# Design review: a nanobody against a Rhodobacterales DUF4164 protein

The most distinctive residue of the site was an arginine, a positive charge set among leucines and isoleucines on a helical surface. It belonged to a DUF4164 domain-containing protein from Rhodobacterales, the target for a 118-residue nanobody (VHH).

Target sequence: MSGQSRSIEAILKDRLEVTLQIAEANTTQLRLNQKASGMMVLDLKDERDGVADSAHEDEQARNDAARDANLNKITDLEKKLSALDEELETVITKER

Starting nanobody: ELQLVESGGGLVQAGGSLTVSCAASGFIFGIFAMHWSRQAPGKERELVATITRSGFIWYADTVKGRFTISRDNAKNTLYLQMNSLKPEDTAMYYCAREERSEFFNLYWGQGTQVTVSG

In silico complex, binder last:
Amino acid sequence: MSGQSRSIEAILKDRLEVTLQIAEANTTQLRLNQKASGMMVLDLKDERDGVADSAHEDEQARNDAARDANLNKITDLEKKLSALDEELETVITKER
Amino acid sequence: ELQLVESGGGLVQAGGSLTVSCAASGFIFGIFAMHWSRQAPGKERELVATITRSGFIWYADTVKGRFTISRDNAKNTLYLQMNSLKPEDTAMYYCAREERSEFFNLYWGQGTQVTVSG
């Protein structure tokens, strides 16, 4: 029971931080998704009007990169959360 | 849409008691892990108490024996009964509810201030 596992408090402290980071990243993802939807409307308008606007294309590319990076961040954080929950369950079971 | 509203905070004398609550509005599906955390100015957010989905209850050493977490599922309300309050308990208190279905979701409120004088 001792020496190989850390305290429930230490696990829960790390877990709290991870859950807060996931919540922040989920909010960020929503904002980026909404921005992407708005830029899709602008691209359709440009195509209809026969206008090539490199500023829209550059901003869309930056937003797409940010969306992908944030999705990767969420994935990594959810892996951390799962690992912390496995660790927590193990310690709780040993303490009966 | 689920919203959480903390209430019951205020100014209390050292040695006194206070109950803060966290009411959920909107549709609630099942029983979720719930917790109270707190943050004092200039300090990191600190986990105070947790009820897991299975009913396991944990308290931070700094509040153990003085604080009691409980929930009333019929009222969709989480409580934190705080007894023997100390100036060190002064903080903004936040409740949180977690959902673990296909995706992790965290719901939290804006907090309720507890100030212990003396």
């Amino acid at each position: 029971m001792s020496g190989q596992s850390r305290s429930i408090e230490a696990i829960l402290k790390d877990r709290l931080e991870v859950t807060l980071q996931i919540a922040e990243a989920n909010t960020t993802q929503l904002r980026l998704n909404q921005k992407a939807s708005g830029m899709m409307v602008l691209d359709l308008k440009d195509e209809r009007d026969g206008v090539a606007d490199s500023a829209h294309e550059d901003e869309q590319a930056r937003n797409d990169a940010a969306r992908d990076a944030n999705l990767n961040k969420i994935t990594d954080l959810e892996k951390k959360l799962s690992a912390l929950d496995e660790e927590l369950e193990t310690v709780i079971t040993k303490e009966r | 849409e689920l919203q959480l509203v903390e209430s019951g905070g205020g100014l209390v004398q050292a040695g006194g008691s206070l109950t803060v609550s966290c009411a959920a509005s909107g549709f609630i599906f099942g029983i979720f892990a719930m917790h109270w955390s707190r943050q004092a100015p200039g300090k990191e957010r600190e986990l105070v108490a947790t009820i897991t989905r299975s009913g396991f209850i944990w308290y931070a050493d700094t509040v153990k024996g003085r604080f009691t977490i409980s929930r009333d599922n019929a009222k969709n309300t989480l409580y934190l009964q705080m007894n023997s309050l100390k100036p060190e308990d002064t903080a903004m208190y936040y409740c949180a509810r977690e959902e673990r279905s296909e995706f992790f979701n965290l719901y939290w409120g804006q907090g309720t201030q507890v100030t212990v004088s003396g």

Numbering runs sequentially along each chain and follows no antibody scheme. Every structure and binding outcome here came from computation, and none was measured.

That arginine, target R15, began in a salt bridge with binder E98. On one side of it, F56 and W58 of the binder's CDR2 loop covered a patch formed by target I8, E9, L12 and I92. On the other, F104 and L106 of CDR3 lay over target T19, L20, I22, A23 and L81. Binder R100 paired with target D85. Each step made replacements in the best design so far, called the baseline.

## Step 1: H35Y, E98D, R100S and F104W

As a variant of the starting design, H35Y with E98D, R100S and F104W was a weaker predicted binder, and the baseline stayed. Binder E98 and R100 had formed salt bridges with target R15 and D85, F104 had rested on target T19, I22 and L81, and H35 had grazed target L16.

The variant could not be placed reliably. Aspartate has less reach than glutamate and serine has no charge, so both bridges may have suffered, although the larger rings could also have been responsible.

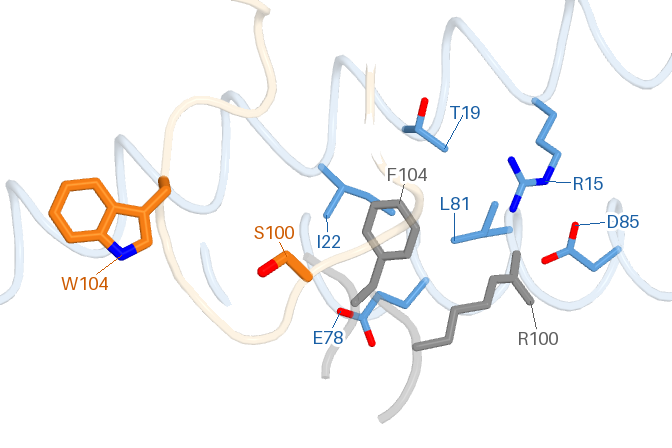
F104W and R100S laid onto the earlier pose, with old side chains gray, new ones orange, and target R15, T19, I22, E78, L81 and D85 blue. In every panel, a dashed line is a polar contact in that particular model; the discussion ignores those that don't recur across predictions.

## Step 2: F56Y and W58R

The variant with F56Y and W58R showed a predicted affinity loss and was dropped. Binder F56 had lain against target I8 and I92, and W58 against target I8, E9 and L12. No dependable pose emerged. Arginine might in principle pair with target E9, but it was probably a poor cover for the neighbouring hydrocarbon side chains.

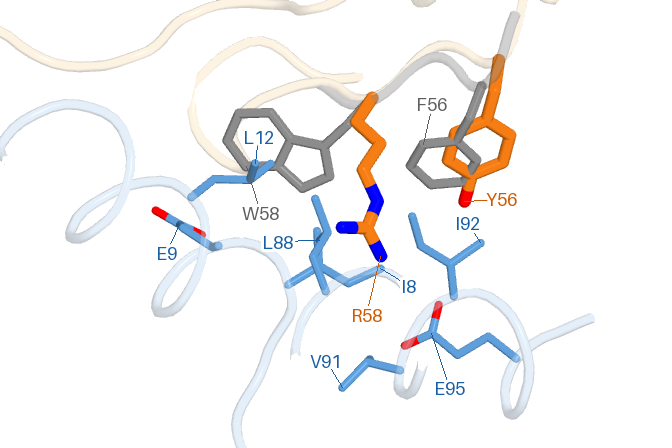
W58R and F56Y laid onto the earlier pose, with target I8, E9, L12, L88, V91, I92 and E95.

## Step 3: H35K and F56M

H35K and F56M yielded a binder expected to grip the target less firmly than the baseline, so neither was kept. Methionine replaced the ring on target I8 and I92 with a flexible chain, while lysine brought a charge to a position bordering target L16. Either could have been costly, and the variant's position was too uncertain to tell.

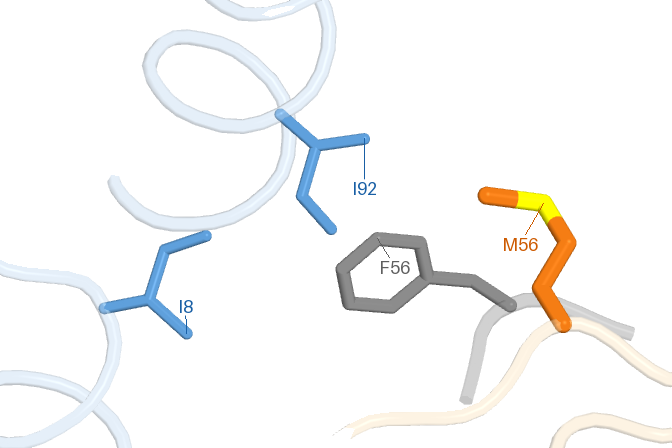
F56M laid onto the earlier pose, with target I8 and I92.

## Step 4: E102P and F103Y

The thing to know about E102P with F103Y is that it weakened the modelled interaction, leaving the baseline in place. Neither CDR3 residue had held a steady contact with the target, and the variant had no trustworthy pose. The contacts did not explain this loss.

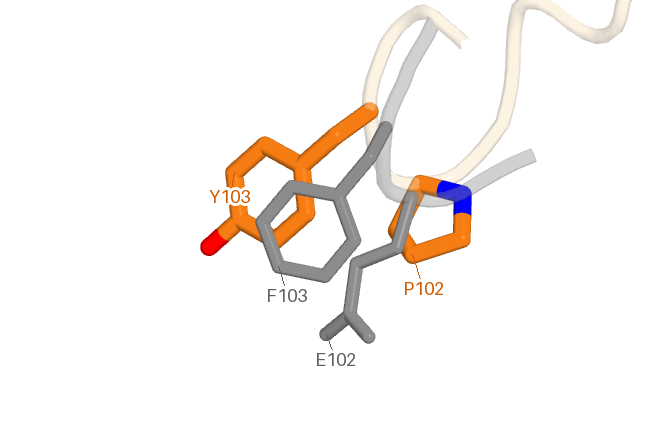
F103Y and E102P, with no target residue close enough to be drawn.

## Step 5: A33F and F103Y

With A33F and F103Y, the nanobody was a stronger predicted binder and became the baseline. Binder A33 in CDR1 had made no lasting contact, whereas F33 reached target R15 and L88. Position 103 stayed off the target. Elsewhere, binder W108 gained contact with target L16, while binder R100 lost its bridge to target D85 and binder F104 left target T19.

An aromatic ring can lie along an arginine side chain and meet a leucine too. That made F33 the likelier source of the gain, though it was not tested alone.

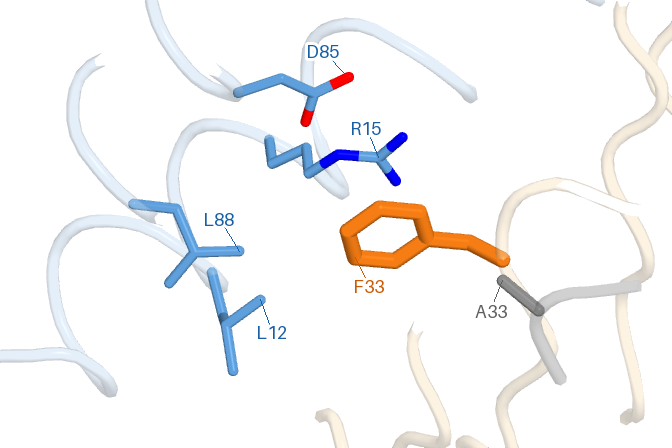
A33F with target L12, R15, D85 and L88.

## Step 6: W58N and L106Q

Combining W58N and L106Q led to a large predicted affinity loss, and both were discarded. Binder W58 had covered target I8, E9 and L12, and L106 had leaned on target T19. The new contacts could not be established. Polar amides plausibly removed hydrophobic cover from separate parts of the site at once.

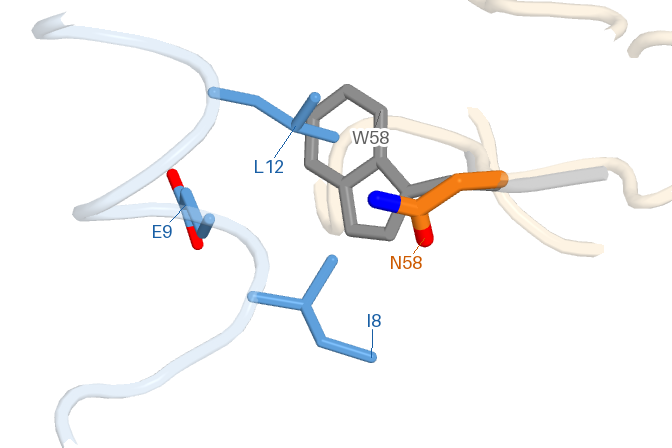
W58N laid onto the earlier pose, with target I8, E9 and L12.

## Step 7: E98Q and L106S

E98Q and L106S produced a binder predicted to hold the target far less firmly, and the baseline stood. Glutamine keeps roughly the shape of glutamate but lacks the charge that had paired with target R15. Serine offers little of the surface that leucine had set against target T19. With no reliable pose, both remained possible causes.

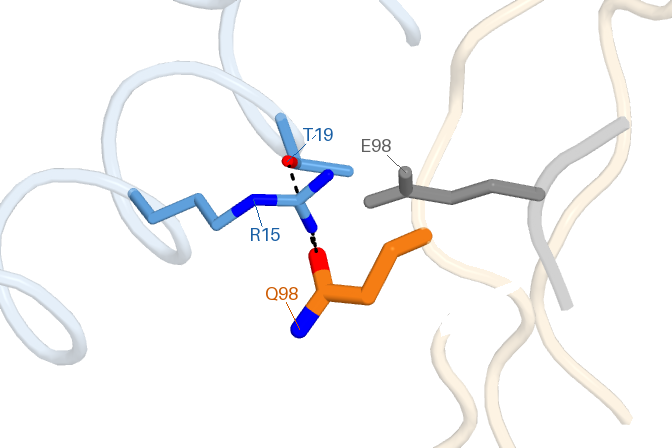
E98Q with target R15 and T19.

## Step 8: F33Y and W58F

F33Y together with W58F greatly weakened the computed interaction and was not carried forward. Binder F33 had met target R15 and L88, and W58 had spanned target I8, E9 and L12. Both replacements were conservative, yet the variant found no well-defined placement. Aromatic character alone was apparently insufficient at one or both positions.

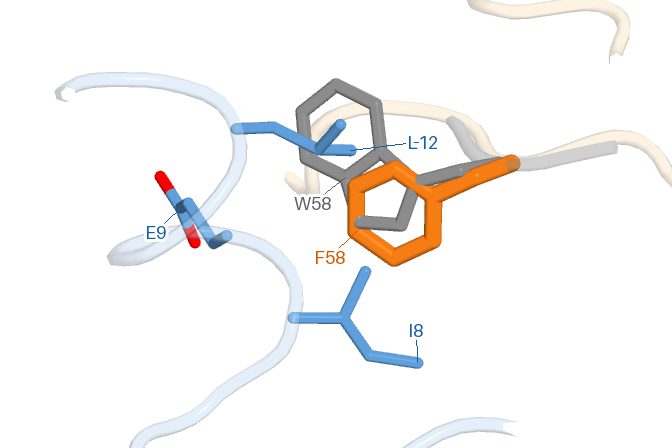
W58F laid onto the earlier pose, with target I8, E9 and L12.

## Step 9: I57T and W58V

As a variant of the baseline, I57T with W58V was a stronger predicted binder, and it took over. The pose shifted. Where binder W58 had covered target I8, E9 and L12, V58 sat against L12, K13 and L16, further along the helix. Binder T57 brushed target L12, whereas I57 had made no steady contact.

Binder L47 moved from target L12 to T19 and L20, and binder T52 settled against target L12. Binder D61 left the like charge of target E9, and binder W108 lost target L16. The compact valine may have allowed a better seating of the whole nanobody, though T57 could have contributed.

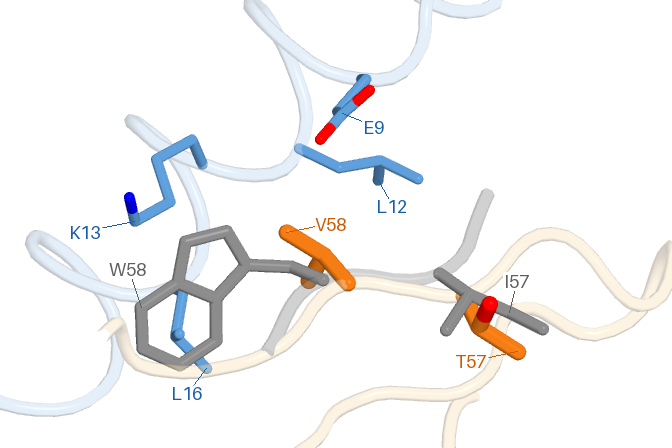
W58V and I57T, with the old binder laid onto the new pose beside target E9, L12, K13 and L16.

## Step 10: F56Y and E102P

The variant with F56Y and E102P brought a predicted affinity gain and became the baseline. Binder Y56 kept the contacts with target I8 and I92, and position 102 still had no steady partner. Binder R100 regained its bridge to target D85, while also approaching the like charge of target R15.

Proline may have stiffened CDR3 usefully, but the contacts did not settle the cause. Both replacements had appeared in losing variants, with other partners and on an earlier baseline, so those losses had not ruled them out.

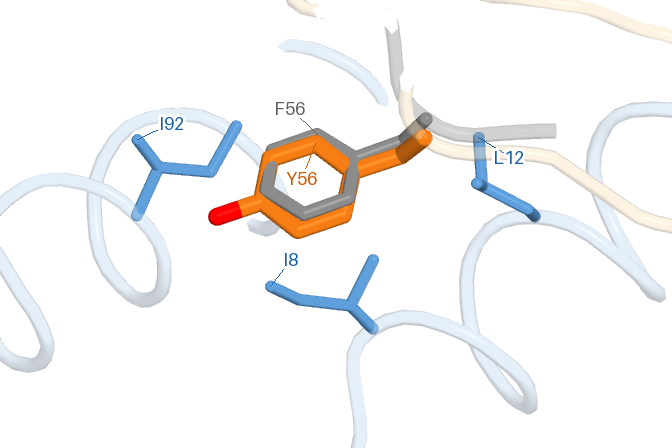
F56Y with target I8, L12 and I92.

## Step 11: Y56F, T57I, Y59K and Y103F

Y56F, T57I, Y59K and Y103F yielded a binder with a looser predicted grip, and the set was dropped. The edited positions kept their contacts: 56 lay against target I8 and I92, while 57 skimmed target L12, 59 target K13 and L16, and 103 target E78.

Binder K64, however, came close to target K13. With binder K59 also nearby, repulsion among lysines was a reasonable but unproven explanation.

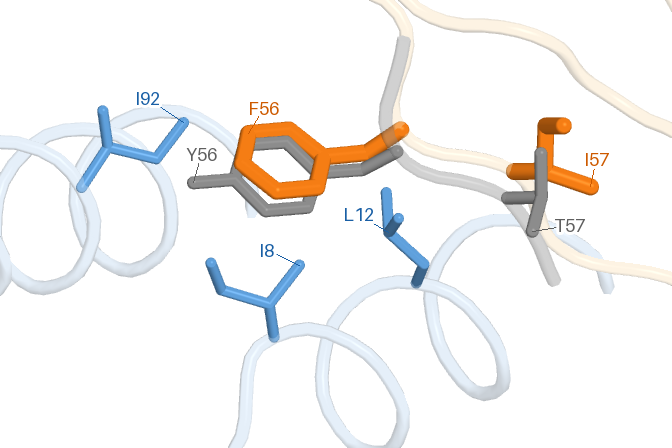
Y56F and T57I with target I8, L12 and I92.

## Step 12: F33A and V58Y

The main point about F33A with V58Y is that it sharply weakened the modelled interaction, so the baseline was retained. Alanine removed the ring that had met target R15 and L88. Tyrosine added bulk where valine had fitted against target L12, K13 and L16. Lost contact and crowding were both plausible, but there was no credible pose to check them against.

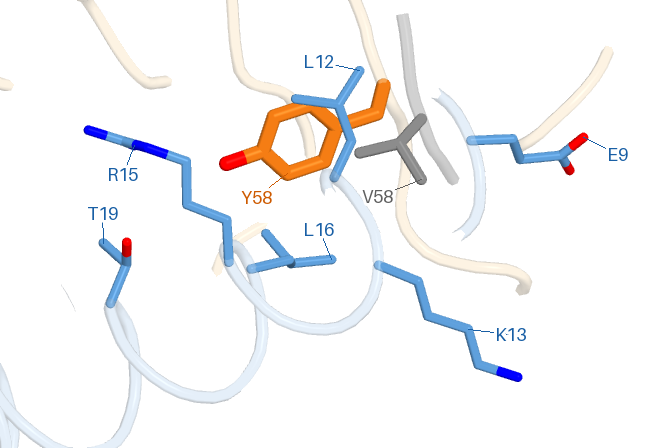
V58Y with target E9, L12, K13, R15, L16 and T19.

## Step 13: R53P, S54R, S101G and F104H

Carrying R53P, S54R, S101G and F104H, the nanobody was a stronger predicted binder and became the baseline. Binder R54 formed a salt bridge with target E89, where serine had had no steady partner. Positions 53 and 101 made no consistent contact before or after.

Binder F104 had by then lain against target T19, I22, E78 and L81, with backbone hydrogen bonds to target N26 and E78. H104 covered only E78 and L81, but kept the backbone bond to E78 and added a side-chain hydrogen bond to it. Binder N105 bonded to target N26.

Binder F33 lost target L88, and binder R100 left both target D85 and R15. The new polar pairings probably outweighed the lost contacts, although no single replacement could be credited.

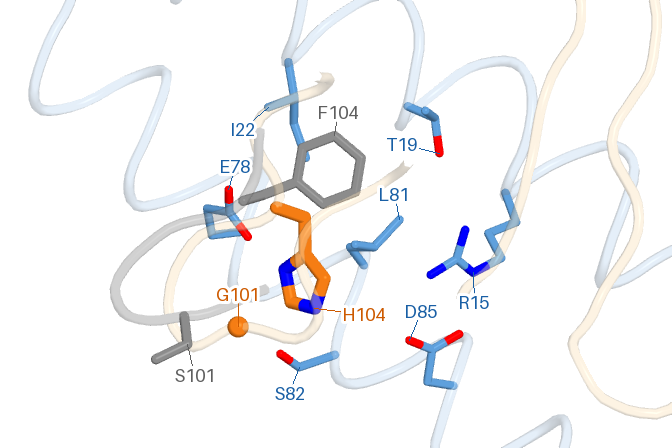
F104H and S101G with target R15, T19, I22, E78, L81, S82 and D85.

## Step 14: F33Y, H35N, R54Y and H104N

The combination of F33Y, H35N, R54Y and H104N gave a predicted affinity loss and was set aside. Binder Y33 still lay along target R15, but N35 lost the histidine's light touch on target R15 and T19. Binder Y54 traded the bridge to target E89 for contact with target I92. Binder N104 gave up target E78 and L81 and only grazed N26.

Binder Y103 moved from target E78 to Q29. Binder R100 recovered its bridge to target D85, and binder N105 bonded to the backbone of target T19. These gains apparently failed to offset the departures from target E78 and E89.

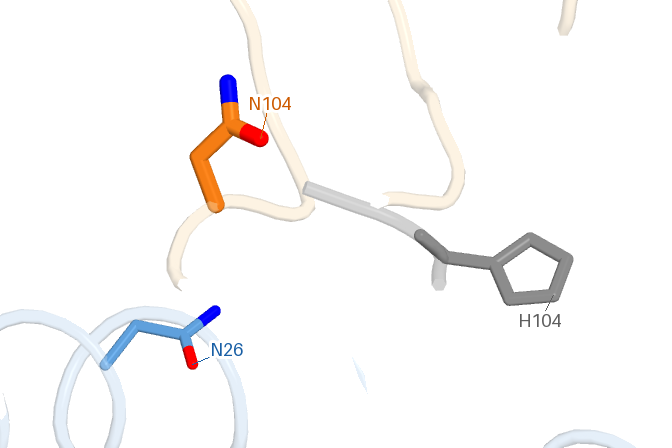
H104N, with the old binder laid onto the new pose beside target N26.

## Step 15: F33R, T52L, Y56F and L106I

F33R, T52L, Y56F and L106I made a binder expected to grip far less firmly, and none was kept. In the baseline, F33 had met target R15, T52 target L12, Y56 target I8 and I92, and L106 target T19 and A23. The variant's placement was unresolved. An arginine facing target R15 was the obvious suspect, though the changes in shape could also have mattered.

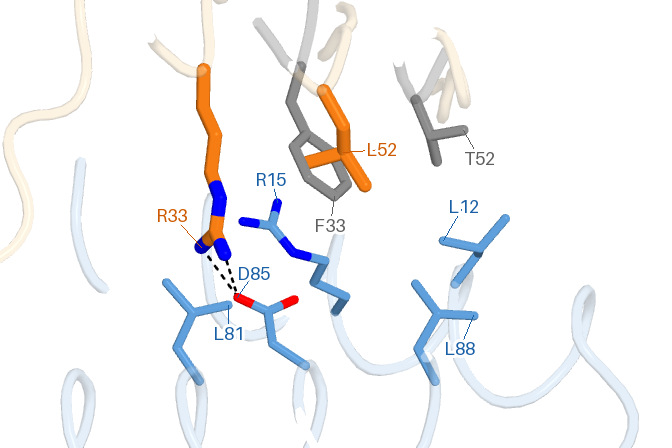
F33R and T52L with target L12, R15, L81, D85 and L88.

## Step 16: Y56R and L106G

The thing to know about Y56R with L106G is that it severely weakened the predicted interaction, and the baseline held. Arginine put a charge where tyrosine had covered target I8 and I92. Glycine removed the side chain that had rested on target T19 and A23. Both patches probably lost hydrophobic contact, though no firm pose confirmed it.

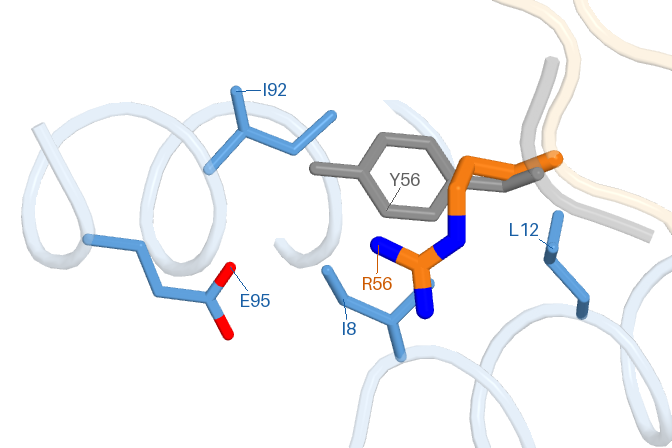
Y56R with target I8, L12, I92 and E95.

## Step 17: F33N and V58F

As a variant of the baseline, F33N with V58F was a much weaker predicted binder and was rejected. Binder N33 only skimmed target R15, where the ring had lain against it. Binder F58 kept valine's contacts with target L12, K13 and L16 and added E9, and binder T50 reached target L16.

However, binder T52 lost target L12, and binder D61 lost a salt bridge with target K13. The larger residue at 58 may have disturbed its neighbours while the smaller one at 33 uncovered the arginine.

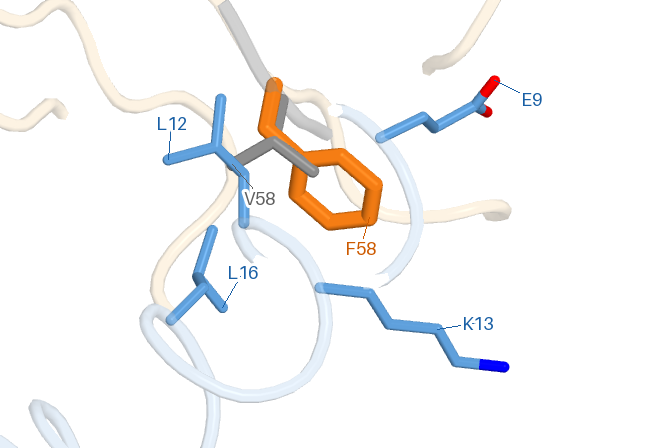
V58F with target E9, L12, K13 and L16.

## The resulting design

The best design was the baseline from step 13, carrying A33F, R53P, S54R, F56Y, I57T, W58V, S101G, E102P, F103Y and F104H. Its predicted binding was far better than that of the starting nanobody, and its interface was modelled with moderate confidence.

Final sequence: ELQLVESGGGLVQAGGSLTVSCAASGFIFGIFFMHWSRQAPGKERELVATITPRGYTVYADTVKGRFTISRDNAKNTLYLQMNSLKPEDTAMYYCAREERGPYHNLYWGQGTQVTVSG

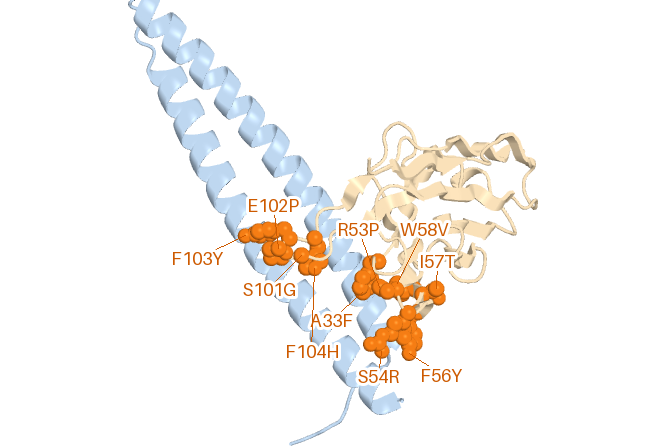
The whole final complex, with the target pale blue, the binder pale orange and side chains that differ from the start as orange spheres.

## What the target wants from a binder

At target R15, the predictions favored phenylalanine at binder position 33 and glutamate at 98, one to lie along the side chain and the other to pair with its charge. On the hydrophobic surface they favored tyrosine at 56 over target I8 and I92, a compact valine at 58 against target L12, K13 and L16, and leucine at 106 over target T19 and A23. Binder L47 and T52 completed that cover.

Around it, the favored design offered polar partners: R54 for target E89, H104 for target E78 with Y103 alongside, and N105 for target N26. Framework D61 and K64 paired with target K13 and E9, respectively. Binder E44 remained near the like charge of target E24, and no step tested it.

The predictions disfavored variants with a small or charged residue at 33, a large ring at 58 once the pose had shifted, arginine at 56, or added positive charge near target K13. Every variant that replaced binder H35, E98 or L106 also lost ground. Since replacements always came in groups, these preferences are inferences from combinations, and they are best supported where a modelled contact agrees with them.